# Designing a nanobody against a SocA-like Panacea domain protein

The target is an antitoxin SocA-like Panacea domain-containing protein. Its modelled site is mostly helical, mixing aromatic, aliphatic and charged side chains, and includes the C-terminal tail.

Target sequence: MEIINILYKINSIILSNYILKNYGSMSHLKLQKLLFYCDAYHLAYFDEELIEDRFEAWVHGPVSRIVYGELKDKSILYSDLSYIDNGIDPCEEFSKLASTQKELLIDVLNELSAWTGLELETVVHKEYPWIEARRGYALGDKCSVNISKEITKLFYKKELNVRN

Starting nanobody (VHH): QVKLQESGGGLVQPGESLTLSCAVSVRNVFFFRFGWYRQAPGKQREMVASITPLGGANYLDSVKGRFTVSRDNTKNTVKLQMNSLKPEDTAIYYCNARRKFPLSDDDYWGQGTQVTVSS

Folding the sequences together gives this model.
Amino acid sequence: MEIINILYKINSIILSNYILKNYGSMSHLKLQKLLFYCDAYHLAYFDEELIEDRFEAWVHGPVSRIVYGELKDKSILYSDLSYIDNGIDPCEEFSKLASTQKELLIDVLNELSAWTGLELETVVHKEYPWIEARRGYALGDKCSVNISKEITKLFYKKELNVRN
Amino acid sequence: QVKLQESGGGLVQPGESLTLSCAVSVRNVFFFRFGWYRQAPGKQREMVASITPLGGANYLDSVKGRFTVSRDNTKNTVKLQMNSLKPEDTAIYYCNARRKFPLSDDDYWGQGTQVTVSS
Repeated sequence: MEIINILYKINSIILSNYILKNYGSMSHLKLQKLLFYCDAYHLAYFDEELIEDRFEAWVHGPVSRIVYGELKDKSILYSDLSYIDNGIDPCEEFSKLASTQKELLIDVLNELSAWTGLELETVVHKEYPWIEARRGYALGDKCSVNISKEITKLFYKKELNVRN
Repeated sequence: QVKLQESGGGLVQPGESLTLSCAVSVRNVFFFRFGWYRQAPGKQREMVASITPLGGANYLDSVKGRFTVSRDNTKNTVKLQMNSLKPEDTAIYYCNARRKFPLSDDDYWGQGTQVTVSS
């Protein structure tokens, strides 16, 4: 018997609210990195994006302009964000994802939410997708180049297949 | 936190087959690389087979073509199909799980299951 697994996307603002609700307050920079890694591992496992957002290669790591625009009046990048109930239950929307998608994302979030935004920044600065998008820019330059989702997919697939 | 339980070992005749199973006590196994290792009396532990999160398998040269590692991510199990068993395959077989994230590298072992191939 064949079971057809249909993969769904989720709105990035809803996913942001899911993360804040279930993993607690965090800096805007940390939230952006958690969103990036959720999409990155989803690309690696399922060959499909999780969210439609593109991530720009900012100095401190990948940033979704959509999420930044929604949250900019609520925070300075280093200030903590907290969940605010806006009448839409992010857990209900998250539940619409396929079970394999939910299991992956929960595992990513459980692991990476334990790390600081600065620790995650240090890691992302060493990884090819962000580095490649910064090609031709000096270390501190403003950069709005989109990080390639194809490069992101291939890089994290390679990381998952590294020999012990 | 992570627990591995091997099963399926036993005593067999040369040329027979066994299937080892490893039950993994986690929510899901997506980020785990699994390995089967063996240790015969008086010898060092050696890797027999490994399987990556995305399903890439690798084998010790002496078991290639005879052993097959597989994983069932929905049942959180890893299996080692051992065909054409030889007396030199006699050992304790251990399941190993390794989880790698950007900032962590965790390593877990089962207690082992005995495989004996009579001469």

Residues are numbered sequentially along each chain, without an antibody numbering scheme. Every structure and binding verdict here is a computed prediction, not a measurement. Each candidate is built on and compared with the incumbent, the best design so far.

## F30I/F31A

Would ordering F30I/F31A give you a better predicted binder? No, a worse one.

Two neighbouring phenylalanines in the binder's CDR1 lose their rings, leaving a branched chain and a methyl group. Neither the starting design nor this candidate docks convincingly, so contacts cannot explain the result.

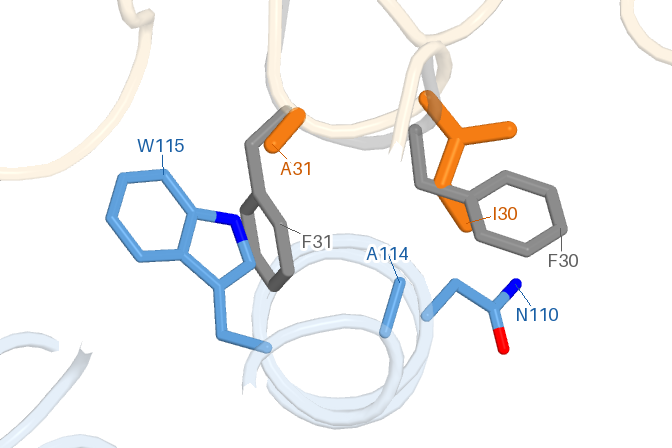
F30I/F31A near target Asn110, Ala114 and Trp115, with the old binder overlaid on the new pose; old side chains are gray, new ones orange and target residues blue. The close-ups each come from a single predicted structure, whose polar contacts are dashed; the text follows the consensus of the predictions, so the two can differ.

## F30M/L54Y

Does F30M/L54Y impair modelled binding? Yes, binding is predicted to suffer.

The binder trades a ring for flexible methionine in CDR1 and gains a bulky tyrosine in CDR2. With no reliable placement before or after, the cause remains open.

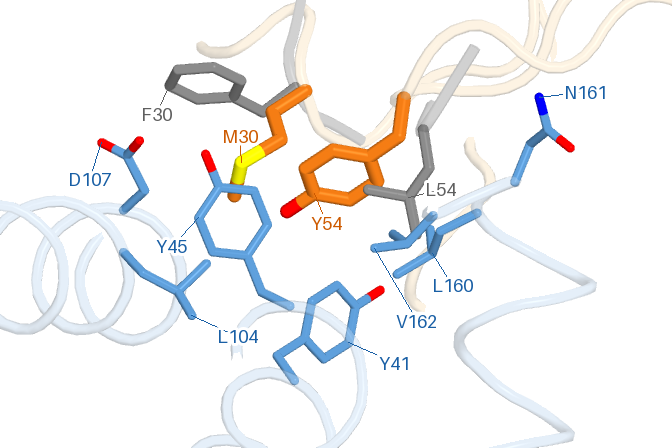
F30M/L54Y near target Tyr45, Asp107 and Leu160, with the old binder overlaid on the new pose.

## F30V/L54P

Does F30V/L54P gain or lose predicted affinity? It is expected to lose affinity.

Valine shrinks the binder's CDR1 side chain, while proline restricts the CDR2 backbone. The docking is again too uncertain to show whether either effect matters.

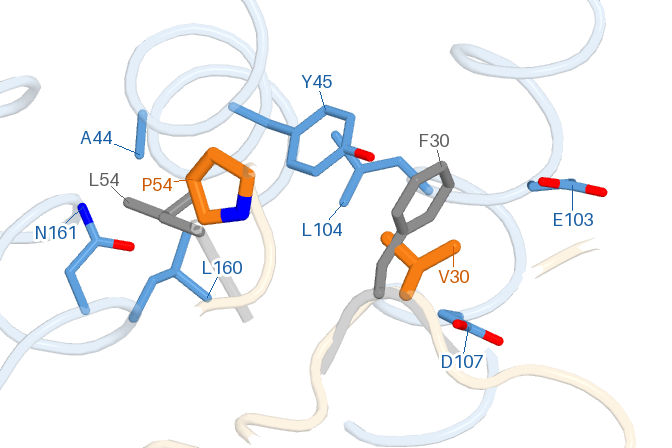
F30V/L54P with target Tyr45, Leu104, Asp107 and Leu160.

## F31V

Briefly, what does F31V do to modelled binding? It impairs it, and the starting design remains the incumbent.

This lone CDR1 replacement suggests that binder position 31 prefers a large ring to a small branched group, though there are no trustworthy contacts to say why.

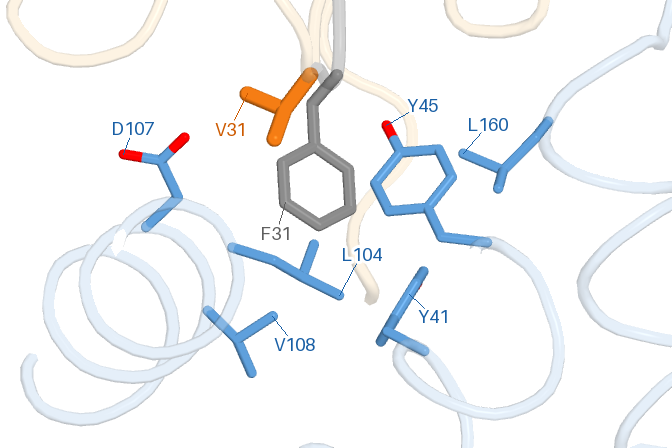
F31V with target Tyr41, Val108 and Leu160.

## N28A

Would N28A give you a better predicted binder? Yes, a far better one, and it becomes the incumbent.

The binder now settles into a well-defined pose, with Ala28 of CDR1 resting against target Asp107. A methyl group may fit beside this helix where the larger, polar asparagine does not, or it may favor a more suitable loop shape. The earlier pose is too uncertain to distinguish these explanations.

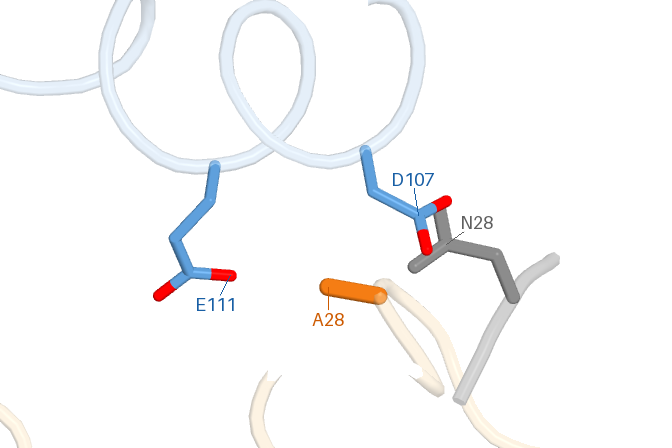
N28A near target Asp107 and Glu111, with the old binder overlaid on the new pose.

## T52L/L54F

Is T52L/L54F expected to impair binding? Yes, severely.

In the incumbent's CDR2, Thr52 hydrogen-bonds to target Asn161, and binder Leu54 lies against target Tyr45, Lys157 and Leu160. The candidate has no dependable pose. Losing the threonine hydroxyl or crowding the site with a ring could each be responsible.

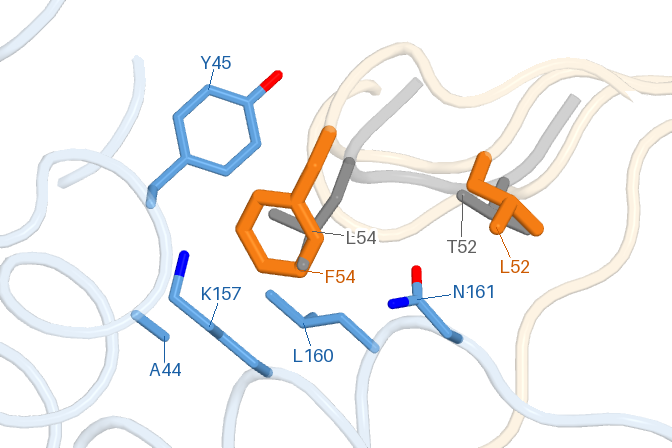
T52L/L54F with target Tyr45, Lys157, Leu160 and Asn161.

## F31Q/T52V

Does computed affinity rise or fall with F31Q/T52V? It falls sharply.

Binder Phe31 had nestled against target Tyr41, Val108 and Glu111, and polar glutamine is probably a poor substitute on that partly greasy surface. Valine keeps the shape of binder Thr52 but cannot form its side-chain hydrogen bond to target Asn161. Together the replacements leave the docking unresolved.

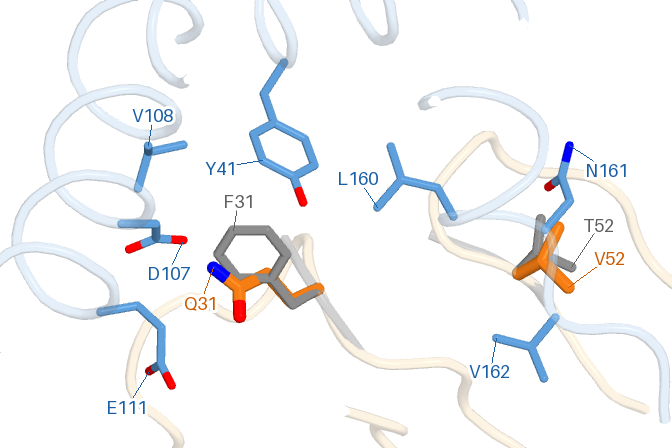
F31Q/T52V overlaid on the earlier pose, near target Tyr41, Val108 and Asn161.

## L54I/R99D

In short, how does L54I/R99D affect predicted binding? It weakens it.

In CDR3, binder Arg99 had formed a salt bridge with target Glu111; aspartate puts a negative charge beside that acid instead. Binder Ile54 touches target Asn161 but gives up Tyr45, and binder Arg27 loses a hydrogen bond to the backbone of target Asn110. Charge repulsion is a plausible cause, although it is not tested alone.

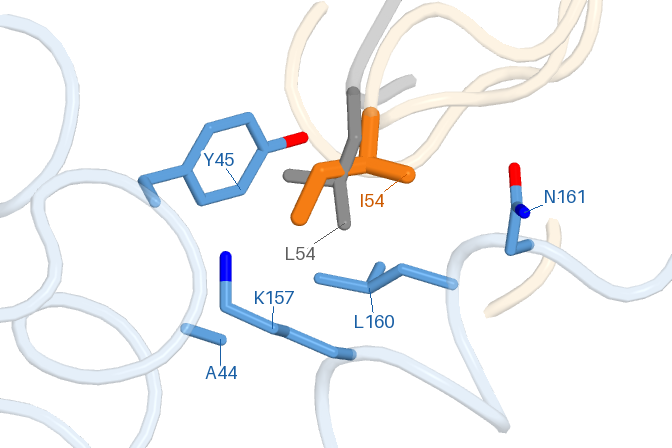
L54I with target Tyr45, Lys157, Leu160 and Asn161.

## F30W/F31V

Would ordering F30W/F31V get you a better predicted binder? No, a much worse one.

The incumbent's Phe30 sits against target Tyr45, Glu103, Leu104 and Asp107, with its backbone hydrogen-bonded to Tyr45 and Asp107. The candidate cannot be placed reliably. Tryptophan may be too large there, while valine removes the neighbouring ring, a replacement already unfavorable in the starting design.

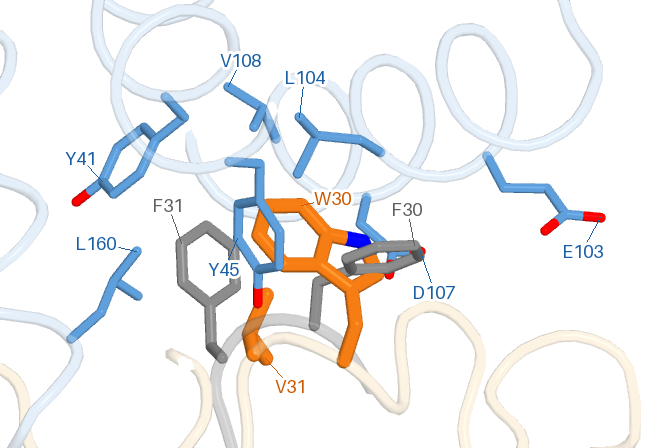
F30W/F31V overlaid on the earlier pose, near target Tyr41, Tyr45, Leu104 and Val108.

## R99Q

Does R99Q impair modelled binding? No; it is left about the same, and the incumbent stays.

Binder Gln99 hydrogen-bonds to target Glu111 in place of the salt bridge. Elsewhere, binder Phe101 gains contact with target Tyr41, while binder Leu103 leaves target Glu119. A neutral polar partner for Glu111 seems sufficient, so the positive charge looks dispensable.

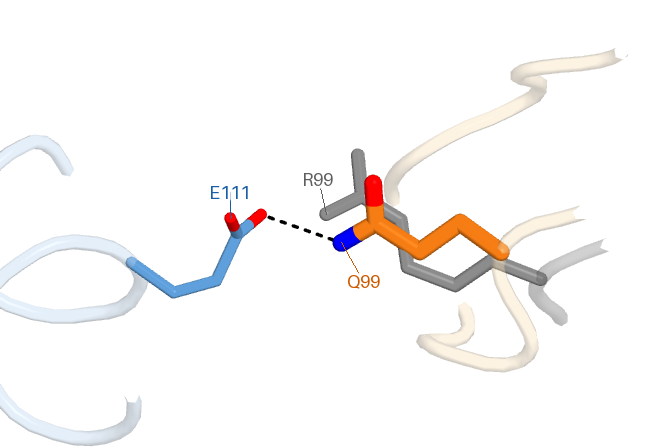
R99Q with target Glu111.

## R99Y/P102M

Does R99Y/P102M gain or lose predicted affinity? It gains, and both CDR3 replacements join N28A in the incumbent.

Binder Tyr99 exchanges the salt bridge for a hydrogen bond to target Glu111. Binder Met102 keeps proline's contacts with target Trp115 and Val123 and also reaches Tyr37 and Leu112. The longer, flexible chain may fill this hydrophobic patch better, but neither replacement is isolated.

Other contacts shift too: binder Arg33 gains hydrogen bonds to the target backbone at Glu159 and Val162, while binder Phe101 leaves target Trp115.

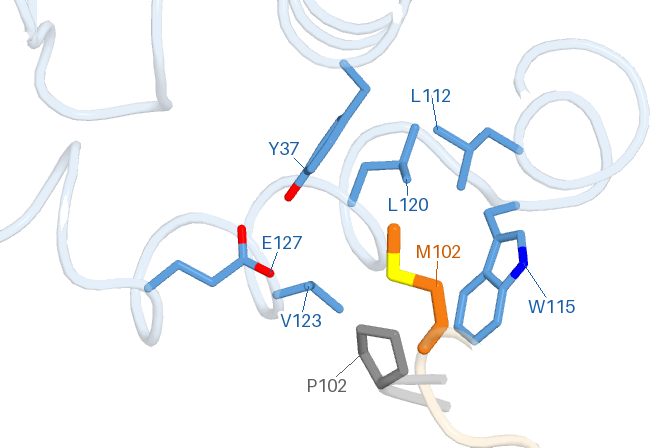
P102M with target Tyr37, Leu112, Trp115 and Val123.

## F30Y/L54F

Briefly, what is F30Y/L54F predicted to do to binding? Impair it greatly.

Binder Tyr30 adds a hydrogen bond to target Glu103 but loses its backbone bond to target Asp107. Binder Phe54 keeps leucine's contacts and adds target Ala44, yet neighbouring binder Pro53 loses its backbone bond to target Tyr45. Binder Arg33 also lets go of the target backbone. The added bulk may displace the loops, costing more than the new contacts repay.

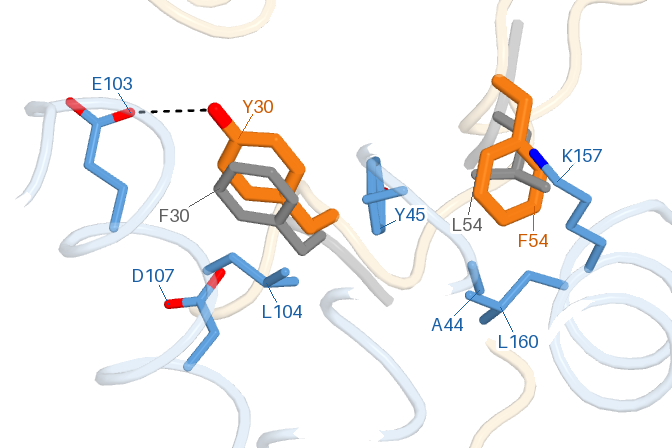
F30Y/L54F with target Ala44, Tyr45, Glu103 and Asp107.

## P53W/M102L

Would P53W/M102L give you a better predicted binder than the incumbent? No, a worse one.

Binder Trp53 still touches target Leu160 but lacks proline's backbone hydrogen bond to target Tyr45. Binder Leu102 no longer reaches target Leu112, and binder Arg33 loses its bonds to the target backbone. An altered CDR2 shape and a shorter reach from CDR3 could both contribute.

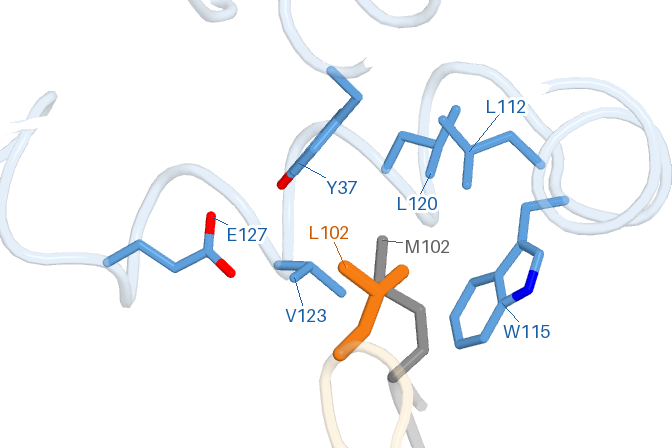
M102L with target Tyr37, Leu112, Trp115 and Val123.

## F30L/F31T

Does F30L/F31T impair computed binding? Yes, by a wide margin.

The incumbent's paired CDR1 rings cover a patch that includes target Tyr41, Tyr45, Leu104, Val108 and Leu160. Without them, no convincing pose emerges. Leucine and threonine probably offer too little nonpolar surface to cover the same ground.

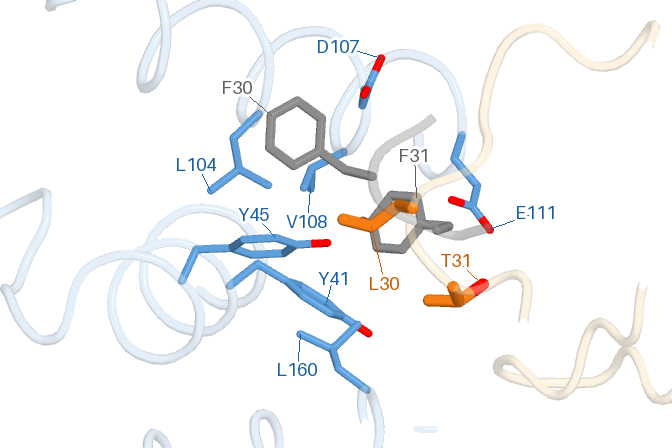
F30L/F31T with target Tyr41, Tyr45, Leu104 and Val108.

## R27N/T52Y

Does R27N/T52Y raise or lower expected affinity? It lowers it steeply.

Binder Arg27 in CDR1 had formed a salt bridge with target Glu111, which short, neutral asparagine cannot reproduce. Tyrosine has a hydroxyl, as binder Thr52 does, but holds it much farther out, perhaps overshooting target Asn161. The candidate's placement is uncertain, so both explanations are tentative.

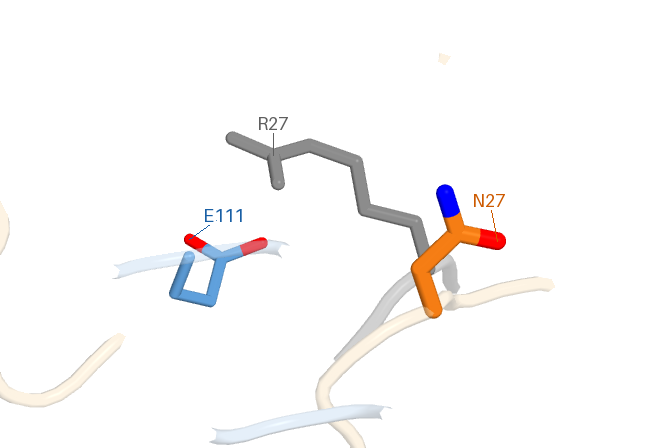
R27N overlaid on the earlier pose, near target Glu111.

## A28L/P53Y

In brief, what happens to modelled binding with A28L/P53Y? It becomes much weaker.

Binder Ala28 had touched target Asp107 and Glu111, whereas leucine finds no lasting contact. Binder Tyr53 only grazes target Tyr45, losing proline's backbone bond to it and its contact with target Leu160. Binder Arg27 switches its salt bridge from target Glu111 to Asp107, and binder Val29 loses its backbone bond to that aspartate. The larger side chains appear to push closely fitted loops out of position.

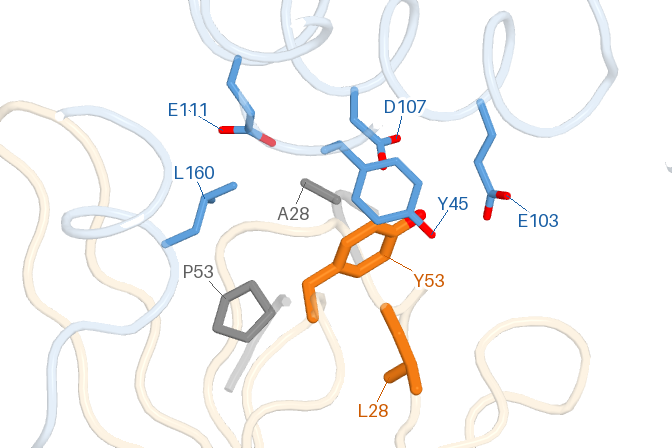
A28L/P53Y with target Tyr45, Asp107, Glu111 and Leu160.

## F30Y/R98Y

Would ordering F30Y/R98Y give you a better predicted binder? Yes, and both replacements are kept.

Binder Tyr30 hydrogen-bonds to target Glu103, this time retaining phenylalanine's packing and backbone bonds. In CDR3, Arg98 had rested against target Asn164; binder Tyr98 bonds to that residue's backbone and lies against target Arg163. Binder Arg33 shifts its hydrogen bonding to the backbone of target Asn161 and approaches Arg163 despite their like charges.

Because F30Y also appears in F30Y/L54F, the contrast points toward L54F as that candidate's problem. It does not establish which replacement drives the present gain.

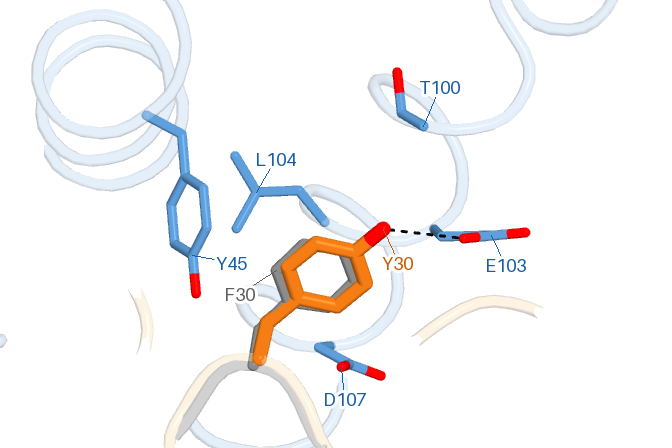
F30Y with target Tyr45, Glu103, Leu104 and Asp107.

## N28A/F30Y/R98Y/R99Y/P102M

The best design overall carries these five replacements. It is predicted to bind far better than the starting nanobody, and its interface is modelled with confidence.

Final sequence: QVKLQESGGGLVQPGESLTLSCAVSVRAVYFFRFGWYRQAPGKQREMVASITPLGGANYLDSVKGRFTVSRDNTKNTVKLQMNSLKPEDTAIYYCNAYYKFMLSDDDYWGQGTQVTVSS

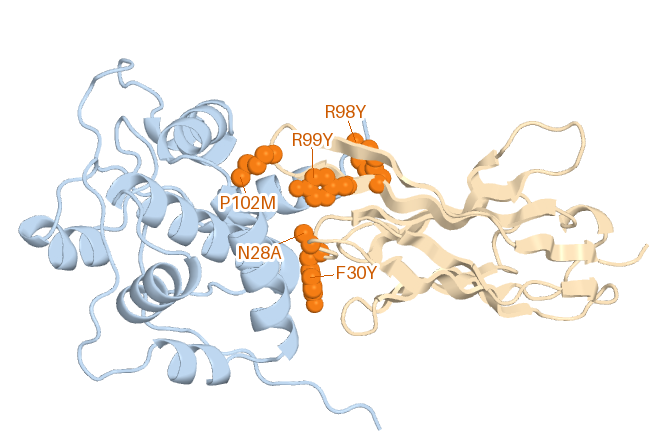
The final complex, with the target pale blue, the binder pale orange and side chains that differ from the start as orange spheres.

## What this target wants from a binder

In CDR1, the predictions favor small alanine at position 28, the only improvement traced to a single replacement. They also favor aromatic rings at binder positions 30 and 31: tyrosine or phenylalanine against target Tyr45 and Leu104, then phenylalanine against target Tyr41 and Val108. Binder Arg27 supplies a charged partner for target Glu111.

In CDR2, they favor the original Thr52, Pro53 and Leu54. These offer a short polar side chain to target Asn161, a backbone bond to target Tyr45 and compact packing against target Leu160.

In CDR3, the favored combination has Tyr98 against the target's tail, a hydrogen-bond donor at position 99 facing target Glu111, and a flexible hydrophobic methionine at 102 beside target Tyr37, Trp115 and Val123. The binder's own Asp107 adds a salt bridge to target Arg163.

The predictions argue against removing the CDR1 rings, adding bulk at binder position 28 or in CDR2, and placing an acid beside target Glu111. Most of these warnings come from paired replacements, so they apply most firmly to the combinations tried.